# Edits to a minibinder against RNA polymerase subunit sigma-24

The target is RNA polymerase subunit sigma-24 from the Parcubacteria group.

Target sequence: MSEQNEQPKDEEVLKMALEEPSYFSVLIDRYQGPFLKTSFGIVRSRQEAEDVVQETFTKIYLNGARFKKQPDAQFKSWAYKILINTSFTHYQKLKRTRGKTEYLDSLLYNGEDPVAESSDFATVHDAKEQIAETIAKMPEHLGRLLKLYYLEDMSYQSIAEAEEISMSTLKMRLFRAKKLFRKLSDE

Starting binder: DILEELKEGLEELLEKYKKEGEKPPAEFAEDLIEEVDEQEDDSKEEILELLIFMMDQANDFIDEIDEEFVEDFKNIFVDVYVSVIFQ

Predicted complex (target, then binder):
């Protein structure tokens, strides 16, 4: 007559995994996909997102006893805080090595691995054409800012002077331009 | 409801930095509040994407709005992001 819950709660699985590590695979099965999606949205690199997710599960495992001592704490909230903090730590490391064009190109993909066996030179040319096509779909004032900042590598100050707008206006127009660029690339 | 939660967090951040007299962080918070007000699509996917873009922008301008603001905003981001994931 009654149906029983067949899947233990995350908190119970963690408790079991603290005594028998093999149970931790249940949490990995539940969260690896959603974690990868979230992390990729932040770091915009498939390889880095996989590293973040692995590091996140390691931190969850190593700090599980500390979580267990917190009554009323929810595993999902705690785990996502770890994931997000770890993602931004990796993002800051990536910031200095990733080119502006590479970052903008990363917005064209929704978690798919775009890398194929091809020459790096051919890949760069294809990305710039794809970026230019997407920019062409945008209102000119927004597309122009993406071009100046990401493709022509102009400083914020130089752009603000050339466009005769404040730094504050430039920052928020770039924000809106990136958001629209991402949306148009999904269509 | 989730967009209202985000707005309330941003308003608290705005008031903190206004009180401290720090113009670039306060102006950045005002701009983010405006983006929340202008957000028309309140689906889970769109709100999560908005949050990620806001945090990306905060990191891009960390030298101008300082690390304290970025850490404060990260706390708001995490709380709201988790709220979206669960409801």
């Amino acid at each position: 007559m009654s149906e029983q819950n067949e899947q233990p709660k995350d908190e119970e699985v963690l408790k079991m995994a603290l005594e028998e590590p093999s149970y931790f695979s249940v949490l990995i099965d539940r969260y690896q996909g959603p974690f990868l999606k979230t992390s990729f949205g932040i770091v915009r690199s498939r390889q880095e997102a996989e590293d973040v997710v692995q590091e996140t599960f390691t931190k969850i495992y190593l700090n599980g006893a500390r979580f267990k001592k917190q009554p009323d704490a929810q595993f999902k909230s705690w785990a996502y805080k770890i994931l997000i903090n770890t993602s931004f730590t990796h993002y800051q490391k990536l910031k200095r090595t990733r080119g502006k064009t590479e970052y903008l190109d990363s917005l064209l993909y929704n978690g798919e691995d775009p890398v194929a066996e091809s020459s790096d030179f051919a890949t760069v040319h294809d990305a710039k054409e794809q970026i230019a096509e997407t920019i062409a779909k945008m209102p000119e004032h927004l597309g122009r800012l993406l071009k100046l900042y990401y493709l022509e590598d102009m400083s914020y100050q130089s752009i603000a002077e050339a466009e005769e707008i404040s730094m504050s206006t430039l920052k928020m127009r770039l924000f809106r331009a990136k958001k629209l660029f991402r949306k148009l690339s999904d269509e | 409801d989730i967009l209202e939660e985000l707005k309330e967090g941003l308003e608290e951040l705005l008031e903190k930095y206004k009180k401290e007299g720090e113009k670039p962080p306060a102006e950045f918070a005002e701009d983010l509040i405006e983006e929340v007000d202008e957000q028309e699509d309140d689906s889970k996917e769109e709100i999560l994407e908005l949050l990620i873009f806001m945090m990306d922008q905060a990191n891009d301008f960390i030298d101008e709005i300082d690390e304290e603001f970025v850490e404060d905003f990260k706390n708001i981001f995490v709380d709201v992001y988790v709220s979206v994931i669960f409801q």

All structures and binding effects here are model predictions, and experiments might show otherwise.

## Trial 1. L50Y and D60H

The L50Y/D60H variant is predicted to bind worse than the running best, the starting design. In binder helix 3, Tyr50 meets target Phe175 as leucine did, while His60 trades aspartate's salt bridge with target Lys178 for contact with Tyr156. The pose shifts, and binder Glu34 loses its bridge to target Arg176. Lost charge pairing may explain the decline.

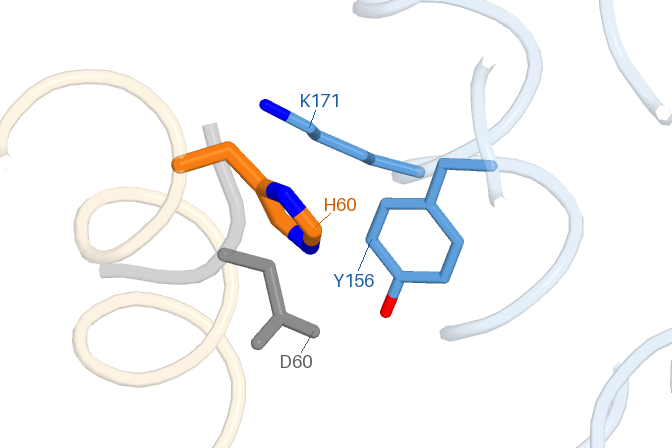
D60H near target Tyr156 and Lys171, with the old binder laid onto the new pose (old side chain gray, new orange, target blue). Each close-up shows one of several predicted models, with close polar atoms joined by dashes; the text counts only contacts that most of the models share.

## Trial 2. D60S and D79H

D60S and D79H, applied together, yield a looser predicted binder. Ser60 gives up the bridge to target Lys178 and only grazes Lys95. In binder helix 4, His79 loses the bridge to target Lys81 and finds no lasting partner. Removing acids that face lysines is a plausible cause, though neither edit is isolated.

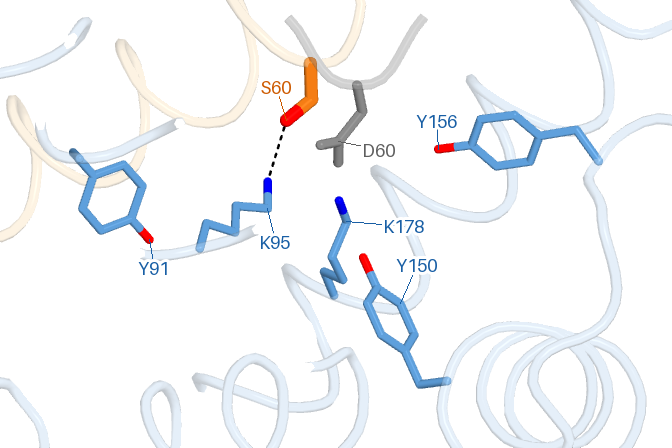
D60S with target Lys95, Tyr156 and Lys178.

## Trial 3. I52L and F86E

With I52L and F86E, affinity will probably stay put. Leu52, in binder helix 3, keeps target Gly41 but loses Ile42. Glu86, near the binder's C-terminus, keeps target Lys76 but loses Ser77. This tolerance suggests that the aromatic ring at 86 is dispensable.

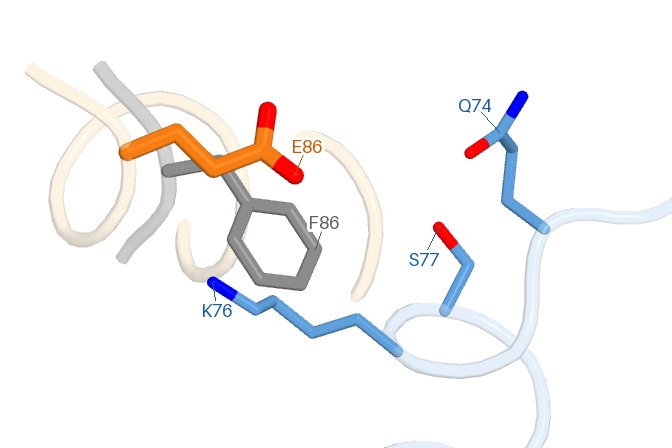
F86E with target Gln74, Lys76 and Ser77.

## Trial 4. E34P and I85L

The E34P/I85L change greatly decreases the binder's predicted affinity. Previously, binder Glu34 paired with target Arg176 and binder Ile85 lay against target Tyr80. The variant cannot be placed reliably, so its contacts are unknown. Proline lacks a backbone amide hydrogen and could disrupt binder helix 2, but a contribution from I85L cannot be excluded.

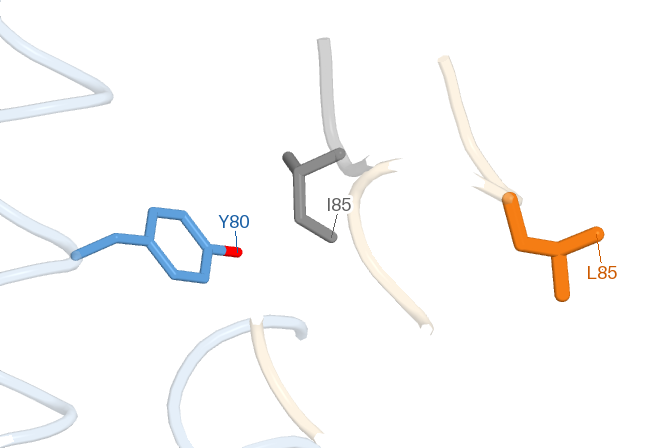
I85L beside target Tyr80, with the variant laid onto the earlier design's pose.

## Trial 5. Q39R and I52E

The Q39R/I52E variant looks, in the model, like a worse binder than the running best. Binder loop residue Gln39 hydrogen-bonded to target Lys179; arginine reaches target Phe175 but puts a positive charge beside that lysine. Binder Glu52 exchanges packing against target Gly41 and Ile42 for a bridge to Arg44. Repulsion and lost packing may outweigh the new pairing.

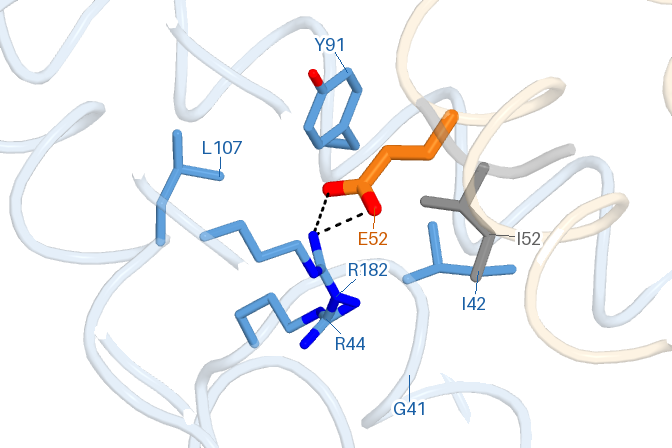
I52E with target Gly41, Ile42, Arg44 and Arg182.

## Trial 6. D66G

D66G yields a binder predicted to be about equivalent to the running best. Neither residue at this binder loop position holds on to the target. The pose shifts: binder Glu46 gains a bridge to target Lys179 while binder Glu34 loses its bridge to target Arg176, changes that may offset each other.

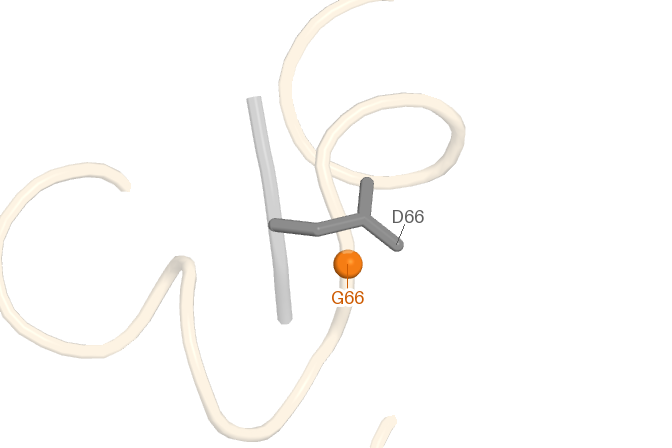
D66G, with no target residue close enough to draw.

## Trial 7. F53W and D56Q

With F53W and D56Q in binder helix 3, affinity is expected to hold roughly steady. Trp53 retains target Leu107, Phe175, Lys178 and Lys179 but loses Arg182. Gln56 gives up aspartate's bridge to target Lys178 and hydrogen bonds to Tyr91 and Tyr103. It instead bonds to the target backbone at Gly41 and Ile42 and rests against Phe88 and Tyr91, which may compensate.

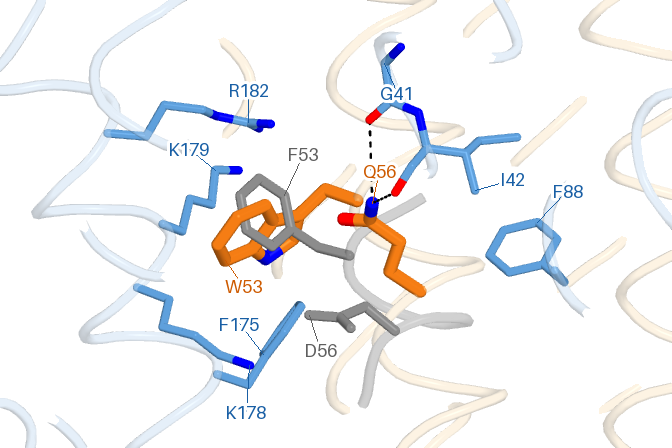
F53W and D56Q with target Gly41, Ile42, Phe88, Phe175 and Lys178.

## Trial 8. E35A

Within the binder, E35A does not appreciably alter predicted affinity. In helix 2, Glu35 lay across target Met172, Phe175 and Arg176 and formed a salt bridge with the arginine. Alanine keeps only Phe175. The bridge seems to add little, perhaps because water competes for these charges.

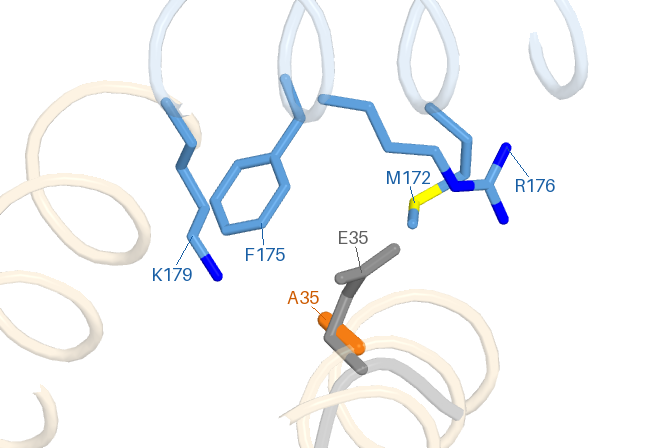
E35A with target Met172, Phe175 and Arg176.

## Trial 9. E35Y and I52E

The E35Y/I52E variant is predicted to be a worse binder than the running best. Binder Tyr35 retains only target Met172, while binder Glu52 trades its packing for bridges to target Arg44 and Arg182. The pose shifts, and binder Glu34 and Glu49 lose their own bridges. Since alanine is tolerated at 35, tyrosine's bulk or the charge at 52 seems a likelier cause than losing Glu35.

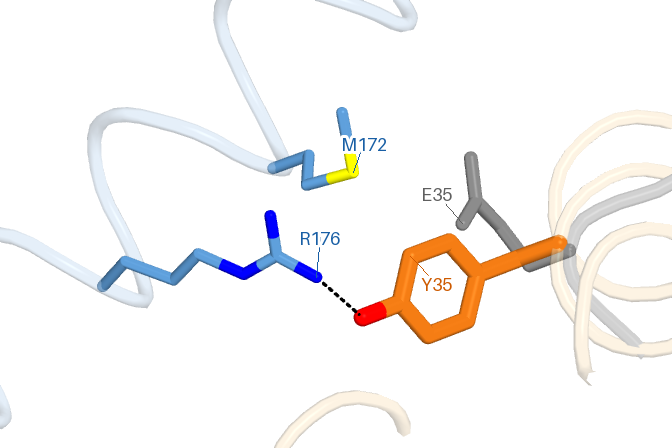
E35Y with target Met172 and Arg176, the old binder laid onto the new pose.

## Trial 10. E27Q and F77Y

E27Q and F77Y yield a predicted binder on a par with the running best. In binder helix 2, Gln27 just brushes target Ser168, as glutamate did. In helix 4, Tyr77 keeps phenylalanine's contact with target Ile84 and adds Phe88, without evident benefit.

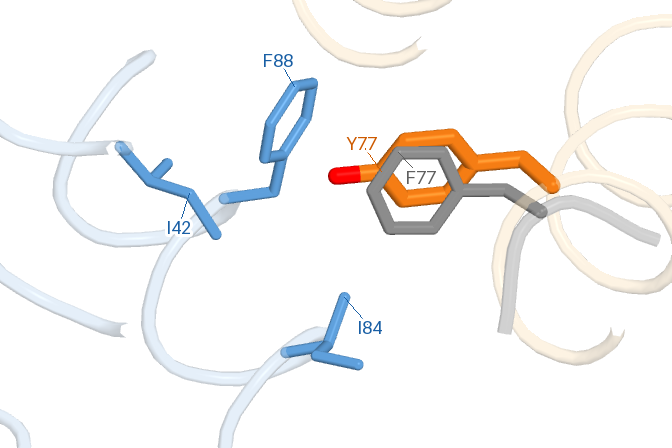
F77Y with target Ile42, Ile84 and Phe88.

## Trial 11. E27Y

In the event of E27Y, affinity will probably stay put. Tyrosine loses the faint contact with target Ser168 and makes no stable replacement. Binder position 27 appears too peripheral for either a charge or a ring to matter.

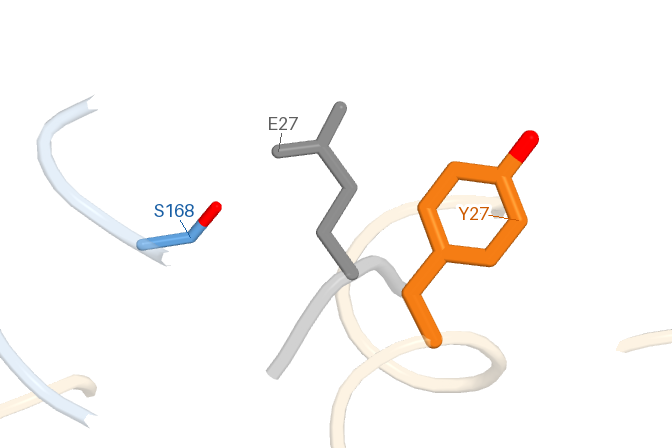
E27Y near target Ser168.

## Trial 12. V36I and M55Q

The V36I/M55Q change increases the binder's predicted affinity, and both edits enter the running best. Position 36, in binder helix 2, has no persistent target contact before or after. In helix 3, Gln55 loses methionine's contact with target Phe88. Binder Glu35 gains a bridge to target Lys179, but the edited residues' own contacts do not explain the improvement.

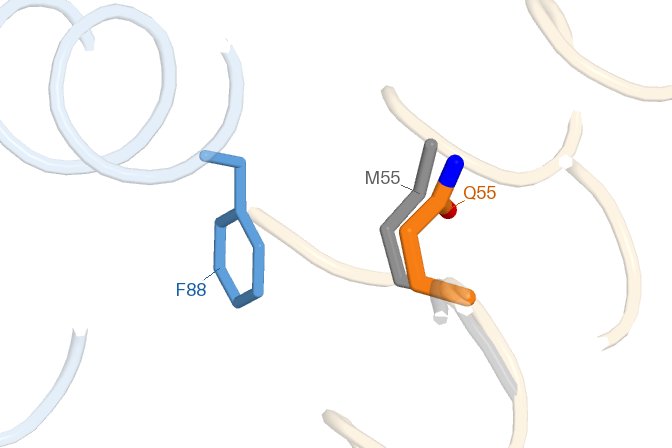
M55Q near target Phe88.

## Trial 13. L50F and D56E

The L50F/D56E variant looks worse than the running best in the predictions. Binder Phe50 settles against target Phe175, which leucine only skimmed, but binder Met54 loses that contact. Binder Glu56 keeps the bridges to target Lys95 and Lys178, yet exchanges hydrogen bonds with Gln92 and Tyr103 for bonding to Tyr91. Either larger side chain may disturb a close fit.

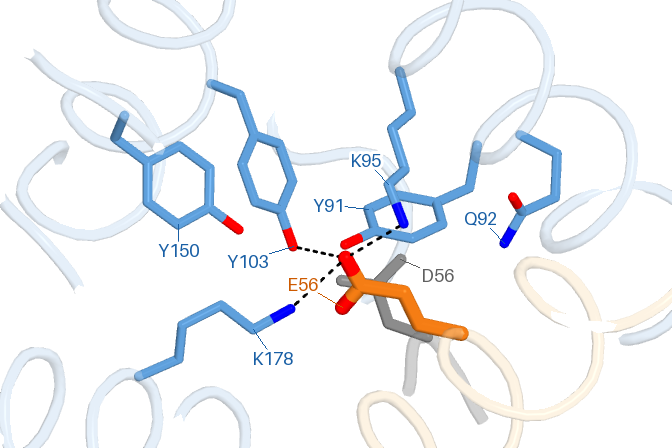
D56E with target Tyr91, Gln92, Lys95, Tyr103 and Lys178.

## Trial 14. Q57L and F86L

Q57L and F86L yield a far tighter predicted binder, and both are carried forward. In binder helix 3, Leu57 replaces glutamine's hydrogen bond to the backbone of target Lys171 with packing against that residue, and keeps Phe175. Binder Leu86 preserves contact with target Lys76, Ser77 and Tyr80. Binder Phe28 and Phe61 newly reach target Met172 and Leu174, respectively. Better nonpolar burial around position 57 is a plausible reason, though the edits are not separated.

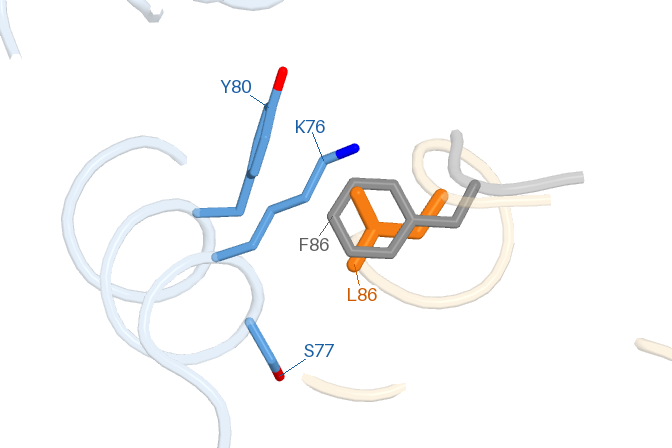
F86L with target Lys76, Ser77 and Tyr80.

## Trial 15. L32Q and E46R

With L32Q and E46R, affinity will probably decrease. In binder helix 2, Gln32 comes just within reach of target Phe175 and Lys179, where leucine had no regular partner. In helix 3, Arg46 turns repulsion from target Asp186 into a salt bridge but approaches the like-charged Arg182. Binder Phe28 and Asp31 both lose target Met172. The new repulsion, or a disturbed binder core around position 32, could be responsible.

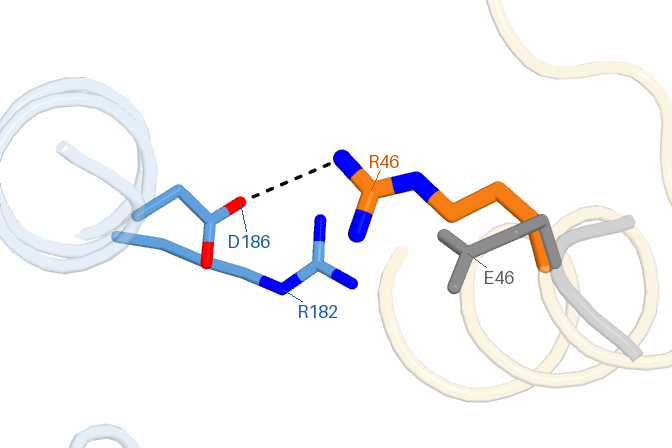
E46R with target Arg182 and Asp186, the old binder laid onto the new pose.

## Trial 16. P24A

Within the binder, P24A increases predicted affinity and joins the running best. Neither residue at this helix 2 position engages the target. Elsewhere, binder Gln55 gains a hydrogen bond to target Gln92, binder Leu57 reaches target Met172, and the backbone of binder Asp60 bonds to target Lys171. The effect seems indirect, perhaps because alanine lets the helix settle differently.

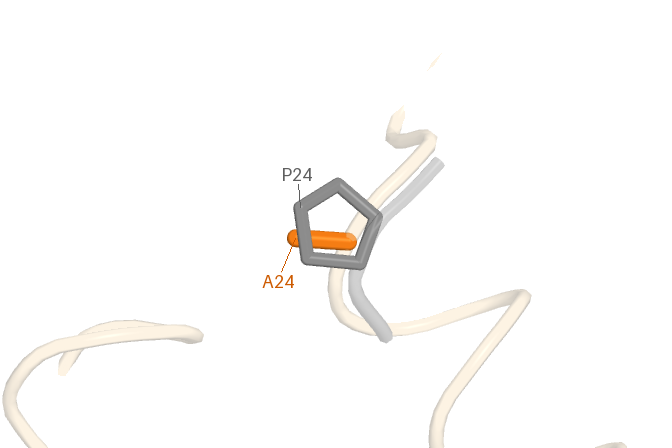
P24A, with no target residue near enough to show.

## Trial 17. M54L and V78K

The M54L/V78K variant is predicted to bind far worse than the running best. In binder helix 3, Leu54 loses methionine's contact with target Phe175 and scarcely reaches Met172. In helix 4, Lys78 keeps target Asn85 and Phe88, hydrogen-bonding to the former, but loses valine's packing against Lys81 and Ile84. Both edits remove nonpolar contact, and either could account for the drop.

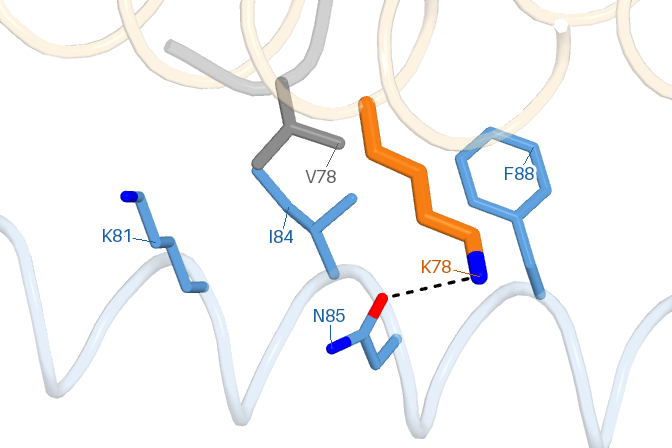
V78K with target Lys81, Ile84, Asn85 and Phe88.

## What the predictions favor

The overall best design, from trial 16, carries P24A, V36I, M55Q, Q57L and F86L. It is predicted to bind far better than the start, with a confidently modelled interface.

Final binder: DILEELKEGLEELLEKYKKEGEKAPAEFAEDLIEEIDEQEDDSKEEILELLIFMQDLANDFIDEIDEEFVEDFKNIFVDVYVSVILQ

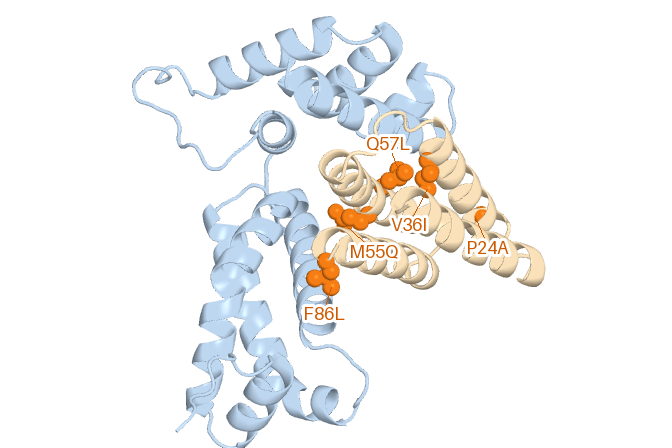
The final complex, with the target pale blue, the binder pale orange and side chains that differ from the start as orange spheres.

The predictions favor nonpolar side chains over two target patches. Binder Phe53, Met54, Leu57 and Phe61 cover the surface around target Lys171, Met172 and Phe175. Binder Val78, Tyr81, Val82, Ile85 and Leu86 cover the surface around target Tyr80 and Ile84. Between the patches, a branched nonpolar residue at binder position 52 suits target Ile42.

Acids are favored opposite the target's lysines and arginines, notably binder Asp56 near target Lys95 and Lys178, Asp60 near Lys95, and Asp79 near Lys81. Not every bridge is needed, as E35A shows. Away from the target, alanine is preferred to proline at binder position 24, while positions 27 and 66 tolerate the changes tried.

The changes to avoid, each seen only in paired edits, are proline at binder position 34, aromatics at 35 or 50, glutamate at 52, leucine at 54, loss of the acid at 60, and positive charges at 39, 46 or 78, near the target's own.